The target is UDP-glucose 4-epimerase: MLRILVTGGAGFIGSHIVDAFVAAGHEVAVVDSFWSQGGGRRANLNPKATLHELDIRDAKLIDVFTGFRPHIVSHHAAQHSVSISTKDPFYDADVNVRGLLNVLTAADKTSVKKVIFASSAATYGAPQYLPIDEVHPQVPQSPYGITKMVAEHYLRYFCTAGTMRFTALRYGNVYGPRQDPNGEAGVIAIFSEQILKGSPIRIDWDGEQQKDYVYVGDVAAANVQALERADAEAINIGTAVGTSVNELHRLIARAVGRDVDVVAAAKRPGDVYRCIFAVEKADRELGWKPKTDLVAGIATTTNYFRSASTAPSA

The starting design is a 63-residue minibinder: SDDDEESEEAREAYEESKAELYEFMREFAKKLLNGEELTDEEFNKFFKLMYKYAKNAIRARKR

In silico complex, binder last:
Amino acid sequence: MLRILVTGGAGFIGSHIVDAFVAAGHEVAVVDSFWSQGGGRRANLNPKATLHELDIRDAKLIDVFTGFRPHIVSHHAAQHSVSISTKDPFYDADVNVRGLLNVLTAADKTSVKKVIFASSAATYGAPQYLPIDEVHPQVPQSPYGITKMVAEHYLRYFCTAGTMRFTALRYGNVYGPRQDPNGEAGVIAIFSEQILKGSPIRIDWDGEQQKDYVYVGDVAAANVQALERADAEAINIGTAVGTSVNELHRLIARAVGRDVDVVAAAKRPGDVYRCIFAVEKADRELGWKPKTDLVAGIATTTNYFRSASTAPSA
Amino acid sequence: SDDDEESEEAREAYEESKAELYEFMREFAKKLLNGEELTDEEFNKFFKLMYKYAKNAIRARKR
Repeated sequence: MLRILVTGGAGFIGSHIVDAFVAAGHEVAVVDSFWSQGGGRRANLNPKATLHELDIRDAKLIDVFTGFRPHIVSHHAAQHSVSISTKDPFYDADVNVRGLLNVLTAADKTSVKKVIFASSAATYGAPQYLPIDEVHPQVPQSPYGITKMVAEHYLRYFCTAGTMRFTALRYGNVYGPRQDPNGEAGVIAIFSEQILKGSPIRIDWDGEQQKDYVYVGDVAAANVQALERADAEAINIGTAVGTSVNELHRLIARAVGRDVDVVAAAKRPGDVYRCIFAVEKADRELGWKPKTDLVAGIATTTNYFRSASTAPSA
Repeated sequence: SDDDEESEEAREAYEESKAELYEFMREFAKKLLNGEELTDEEFNKFFKLMYKYAKNAIRARKR
């Protein structure tokens, strides 16, 4: 049994990770600020996890560490929006870099054994080849991507300078229950909500652009594996399967049992046509493979949004 | 040619800003590991170096 601190543990991905750690028999504490433009939701909280409502930049963060004495930190708190990072890169860096350094400093001072970090494929920037493996150059194309690359560098610095270990998990396009369909959400969340409502969906470009969509339950499983494996490694967490937006439309409409009109839109600046990850290292170093096929993952996700749209107000 | 010179200048700016950022990060990490509190001015300098690197990385990739 480990004591695990999950920052951002009330958010989309973080809350599934909290659930997986609790189910594995670990003691879990959550740090989440519930920032109004963030993803933290009280409804996501596992009742067995202790909540600390606190910003990771707060000077009182050390008090959480000294009180809980975590063996492991799973760091998921971040500013996640690429568009916010472009509009306000200093705020983005303040959360993602200053906040990270505050967490790492507290972890170092309290003898945390390992940090598992929510990194991102955004660190790679535009693909120079496909599939993207972990030796692909990191040339981030956004302030957000820069902050994640810097974070990986500091994790390695703390590991090299001391006894703390790390694993950086570079997430692909994560989807599933609890994703917010109203922010800068992934296309699966947006399409699920729109099709359920009977509202038109917007397809950019020609709709044949492909991304690698990984189910959030499989991401949570990777975090459990990283408790004991892949020290000092950066690992892609994806499926190695490209899926087009047009295919997602078809799959989601089938899962919902309804279709809607499509509104065509132009390519958005900075979009890439194909982004697909090599996942051989995750198998080798974590003993992890994605287990959820896209049809099953979409069914679970659309059922979540269907239930949310018909639930009585509390 | 002009295109070759612009491409070389963009690559050089990228490499210079990358080196500057990484040197700063190493020195900053040493301070943190020694228990030093870092000032708002130090973070502001860090963020400016990150932004300079981001701009140069974008410029170098557009070729």

The site is a largely helical, hydrophobic surface. The binder's first helix lies against target His153, Tyr154, Tyr157 and Phe158, and its second covers target Phe90, Val97 and Ile146, reaching the loop around Val139. All structures and binding effects here come from computation rather than laboratory measurement.

## Variant 1: position 61

Here glycine in place of binder Arg61 is examined, and predicted binding is essentially unaffected. The arginine, at the end of the second helix, rests on target Val139, whereas glycine makes no lasting contact. That interaction appears to be worth little, and the starting design remains the baseline.

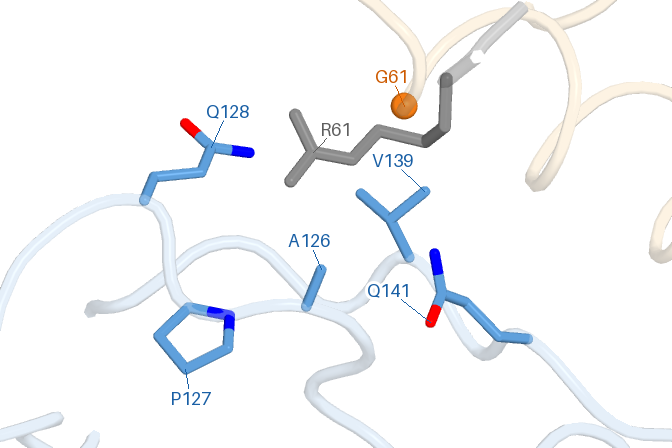
Glycine in place of Arg61, with the old side chain gray, the new residue orange and target residues, including Val139 and Gln141, blue. The close-ups each come from a single predicted structure, whose polar contacts are dashed; the text counts only contacts that most of the models share.

## Variant 2: positions 25 and 26

With glutamate in place of Met25 and leucine in place of Arg26, the prediction puts the binder above the baseline. On the first helix, Glu25 keeps methionine's backbone hydrogen bond to target Tyr154 and adds a hydrogen bond to target His153. Leu26 packs against target Tyr157, which arginine only grazed. Either change could help, and both are carried forward.

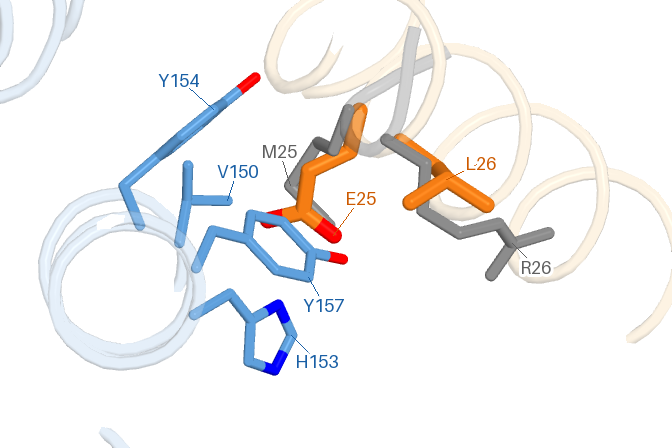
Glutamate in place of Met25 and leucine in place of Arg26, beside target Val150, His153, Tyr154 and Tyr157.

## Variant 3: position 32

Tyrosine in place of binder Leu32 is expected to weaken the complex greatly. Leucine sits on the first helix against target Leu101, and with tyrosine the binder cannot be placed reliably. The larger ring may not fit, though there are no contacts to confirm this. Leu32 stays.

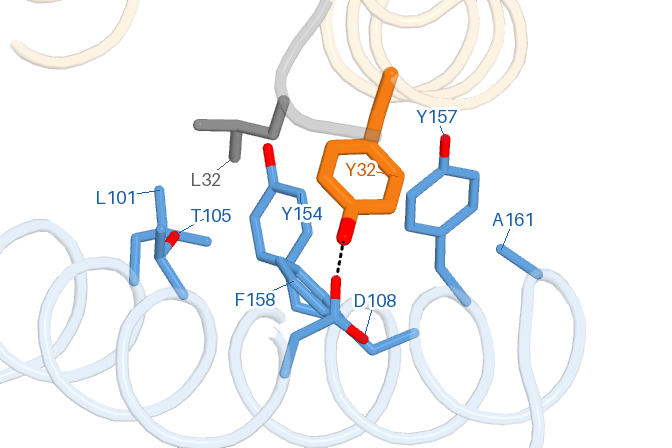
Tyrosine in place of Leu32, with target Leu101, Thr105 and Phe158.

## Variant 4: position 25

Methionine in place of binder Glu25 is predicted to weaken binding sharply. No dependable binding mode emerges, and methionine cannot reproduce the carboxylate's hydrogen bond to target His153. Since Leu26 is still present, the leucine alone does not seem to explain the earlier gain. Glu25 is retained.

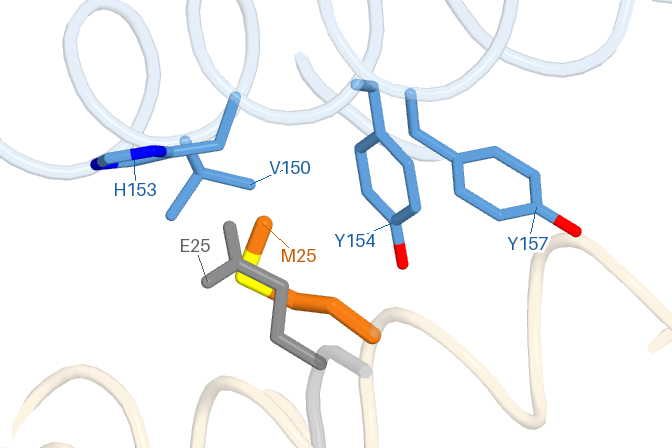
Methionine in place of Glu25, near target Val150, His153, Tyr154 and Tyr157.

## Variant 5: position 54

With asparagine in place of binder Ala54, modelled binding is enhanced. From the second helix, alanine reaches only target Ile146, while asparagine also meets Ser142 and Pro143. A somewhat longer, polar side chain plausibly suits this junction of loop and helix.

Binder Phe43 also shifts from target Leu101 toward Phe90, Ala93 and Asp94, and binder Phe47 loses target Asp94 and Val97, so the benefit may not be purely local. Asn54 joins the baseline.

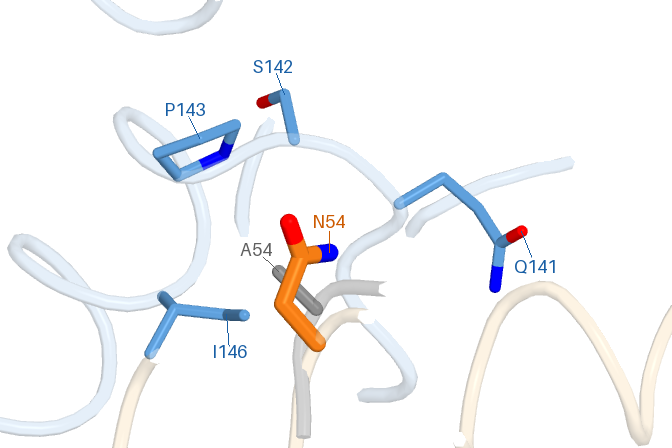
Asparagine in place of Ala54, with target Gln141, Ser142, Pro143 and Ile146.

## Variant 6: positions 33 and 51

Here the binder has methionine in place of Leu33 and phenylalanine in place of Tyr51, and predicted binding is greatly diminished. Met33 keeps leucine's contacts with target Phe158 and Ala161, while Phe51 keeps target Pro89 and adds Pro143. Elsewhere, binder Phe28, Phe43 and Asn54 lose target Leu101, Val97 and Pro143, respectively. These shifts do not readily explain so large a drop, and neither edit can be blamed alone. Both are discarded.

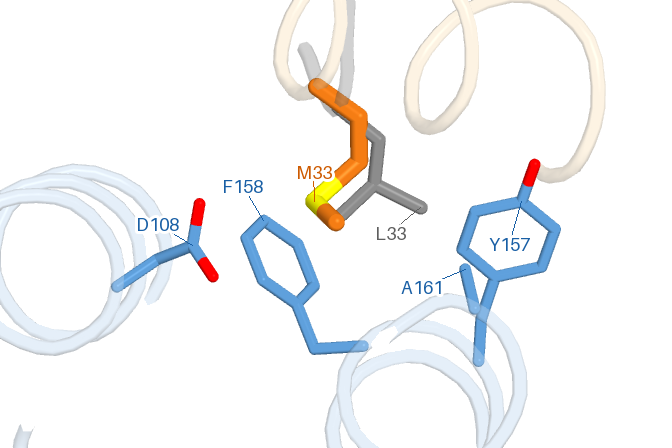
Methionine in place of Leu33, beside target Asp108, Tyr157, Phe158 and Ala161.

## Variant 7: position 28

The prediction puts valine in place of binder Phe28 above the baseline. Phenylalanine touches target Leu101, whereas valine lies against target Tyr154. A smaller hydrophobic group may let the first helix settle more comfortably, although the contacts alone do not establish why. Val28 is carried forward.

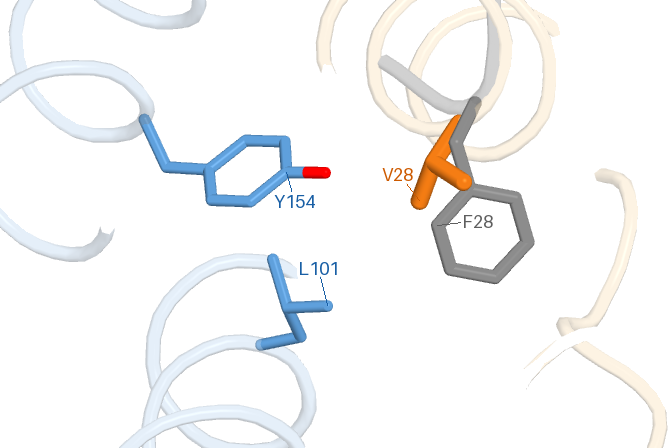
Valine in place of Phe28, with target Leu101 and Tyr154.

## Variant 8: position 46

Leucine in place of binder Phe46 is expected to leave the complex about as stable as before. The ring on the second helix spans target Val97, Val150 and Tyr154, and leucine keeps only Tyr154. Binder Leu33 also loses target Ala161. In possible compensation, binder Glu25 gains a hydrogen bond to target Tyr157 and binder Phe47 reaches target Ala93. The baseline keeps Phe46.

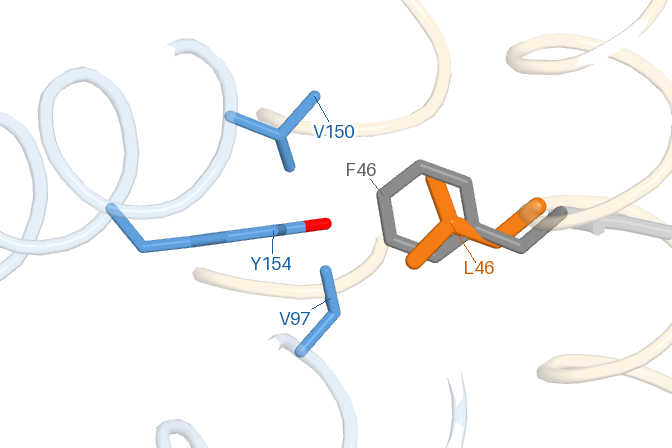
Leucine in place of Phe46, near target Val97, Val150 and Tyr154.

## Variant 9: position 53

Tryptophan in place of binder Tyr53 is predicted to weaken binding. Both rings touch target Met149, but tryptophan trades target Ile146 for Pro140. Despite some new contacts elsewhere, binder Tyr14 loses target Val139, and binder Glu25 loses target Val150 and its backbone hydrogen bond to target Tyr154. Extra bulk on the second helix may be displacing the first. Tyr53 stays.

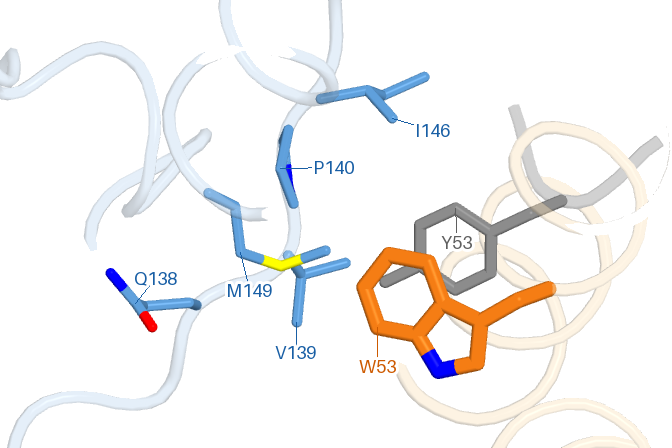
Tryptophan in place of Tyr53, with target Pro140, Ile146 and Met149.

## Variant 10: positions 22 and 33

With threonine in place of Tyr22 and tyrosine in place of Leu33, modelled binding is much reduced. In the baseline, binder Tyr22 covers target Met149 and His153, and binder Leu33 meets target Phe158 and Ala161. The variant has no trustworthy placement, so lost coverage at one position and crowding at the other are only possibilities. Neither edit is kept.

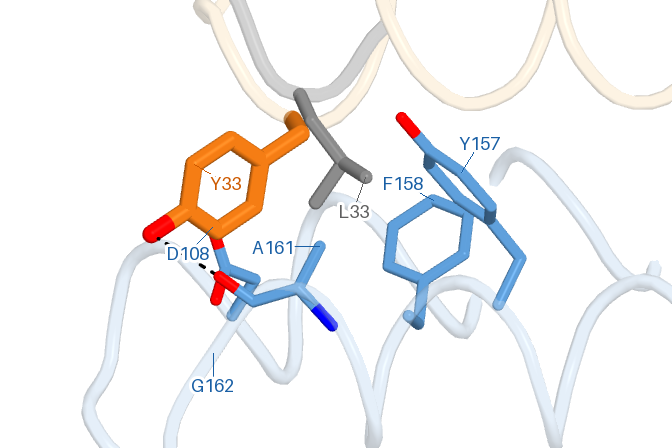
Tyrosine in place of Leu33, near target Tyr157, Phe158 and Ala161.

## Variant 11: position 61

Here aspartate in place of binder Arg61 is examined, and predicted binding barely changes. Arginine now lies against target Gln141, and aspartate does the same. Tolerance of both charge reversal and glycine suggests that this side chain contributes little. Arg61 remains.

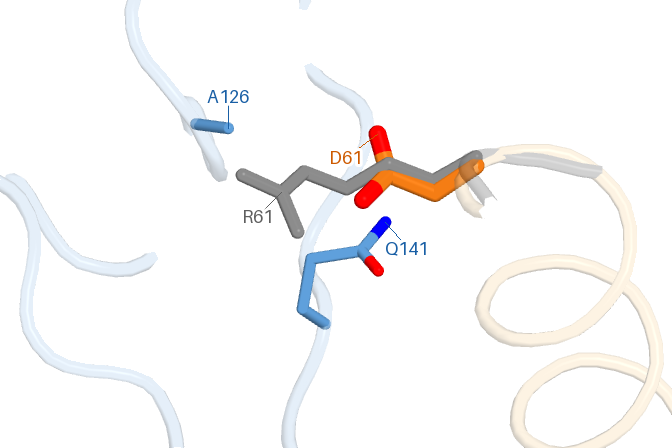
Aspartate in place of Arg61, with target Ala126 and Gln141.

## Variant 12: positions 32 and 53

With histidine in place of Leu32 and serine in place of Tyr53, the prediction puts the binder far below the baseline. His32 keeps target Leu101 and forms a hydrogen bond to Thr105, but gives up Phe158. Ser53 loses tyrosine's packing on target Ile146 and Met149. The new hydrogen bond apparently cannot repay the lost hydrophobic contact, though each edit's share is unknown. Both are dropped.

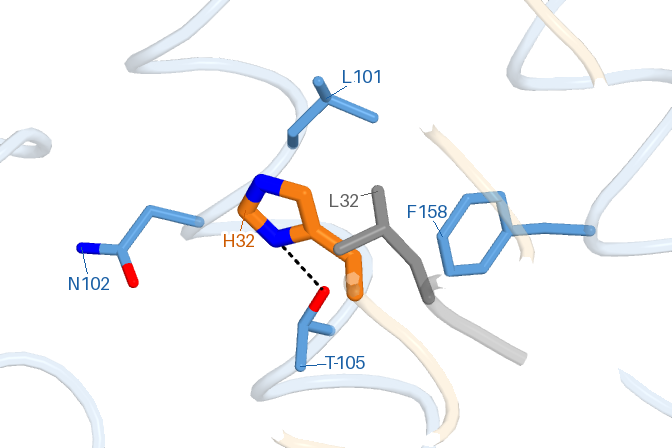
Histidine in place of Leu32, beside target Leu101, Asn102, Thr105 and Phe158.

## Variant 13: position 33

Alanine in place of binder Leu33 is expected to weaken the complex severely. The binder's position becomes uncertain, and a methyl group is probably too short to cover target Phe158 and Ala161 as leucine does. Because this edit comes alone, it points directly to the importance of Leu33, which stays.

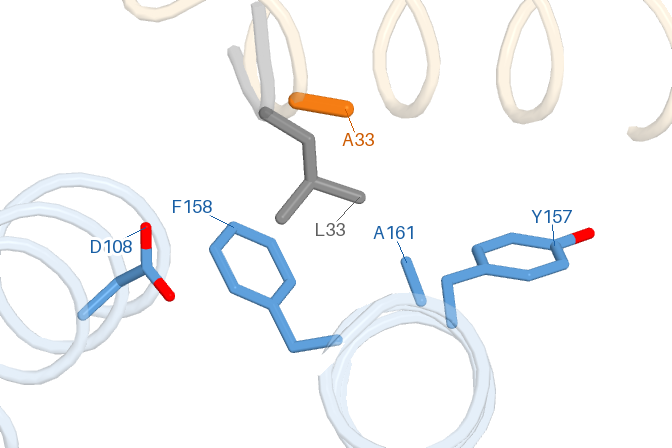
Alanine in place of Leu33, overlaid on the earlier design's pose, with target Tyr157, Phe158 and Ala161.

## Variant 14: position 25

Isoleucine in place of binder Glu25 is predicted to weaken binding. It still touches target Val150, His153 and Tyr154 and adds Tyr157, but the hydrogen bonds from this position disappear. Binder Tyr22 picks up a hydrogen bond to target His153, while binder Ala29 loses target Tyr154 and Tyr157. As with methionine, hydrophobic packing seems a poor substitute for glutamate's polar interaction. Glu25 is kept.

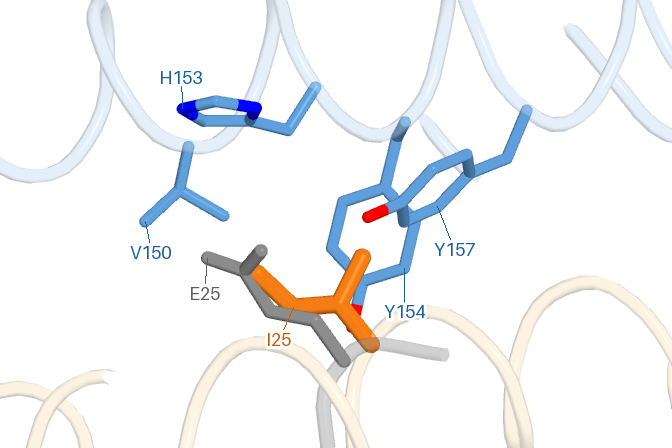
Isoleucine in place of Glu25, with target Val150, His153, Tyr154 and Tyr157.

## The resulting design

The best design is variant 7: SDDDEESEEAREAYEESKAELYEFELEVAKKLLNGEELTDEEFNKFFKLMYKYNKNAIRARKR

It carries glutamate in place of Met25, leucine in place of Arg26, valine in place of Phe28 and asparagine in place of Ala54. It is predicted to bind far better than the start, with a confidently modelled interface.

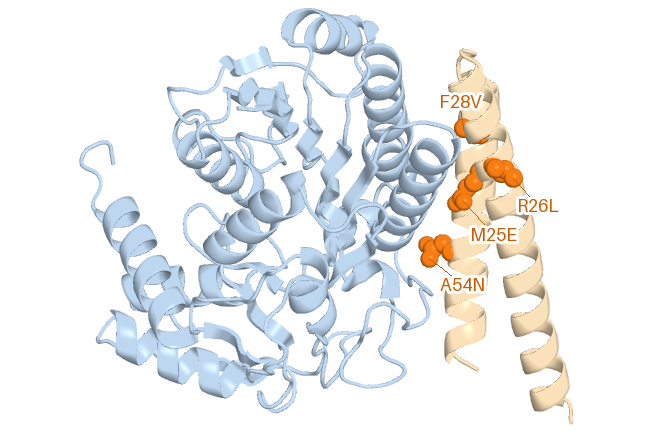
The final complex, with the target pale blue, the binder pale orange and side chains that differ from the start as orange spheres.

## What this target wants

On the binder's first helix, the predictions favor leucines at 32 and 33 against target Leu101, Phe158 and Ala161, a compact valine at 28, and glutamate at 25 to hydrogen-bond with target His153. Binder Leu26 covers target Tyr157, though its separate benefit is unproven.

On the second helix, they favor tyrosine at 53 over target Ile146 and Met149, and asparagine at 54 beside target Pro143. Binder Phe43, Phe47 and Met50 supply further packing, and binder Asp40 forms a salt bridge with target Arg98, but these positions are untested. Position 46 tolerates leucine, and 61 seems permissive.

The predictions argue against tyrosine at 32, alanine at 33, tryptophan at 53 and hydrophobic replacements for Glu25. They also disfavor putting histidine at 32 together with serine at 53, which trades hydrophobic coverage for polarity.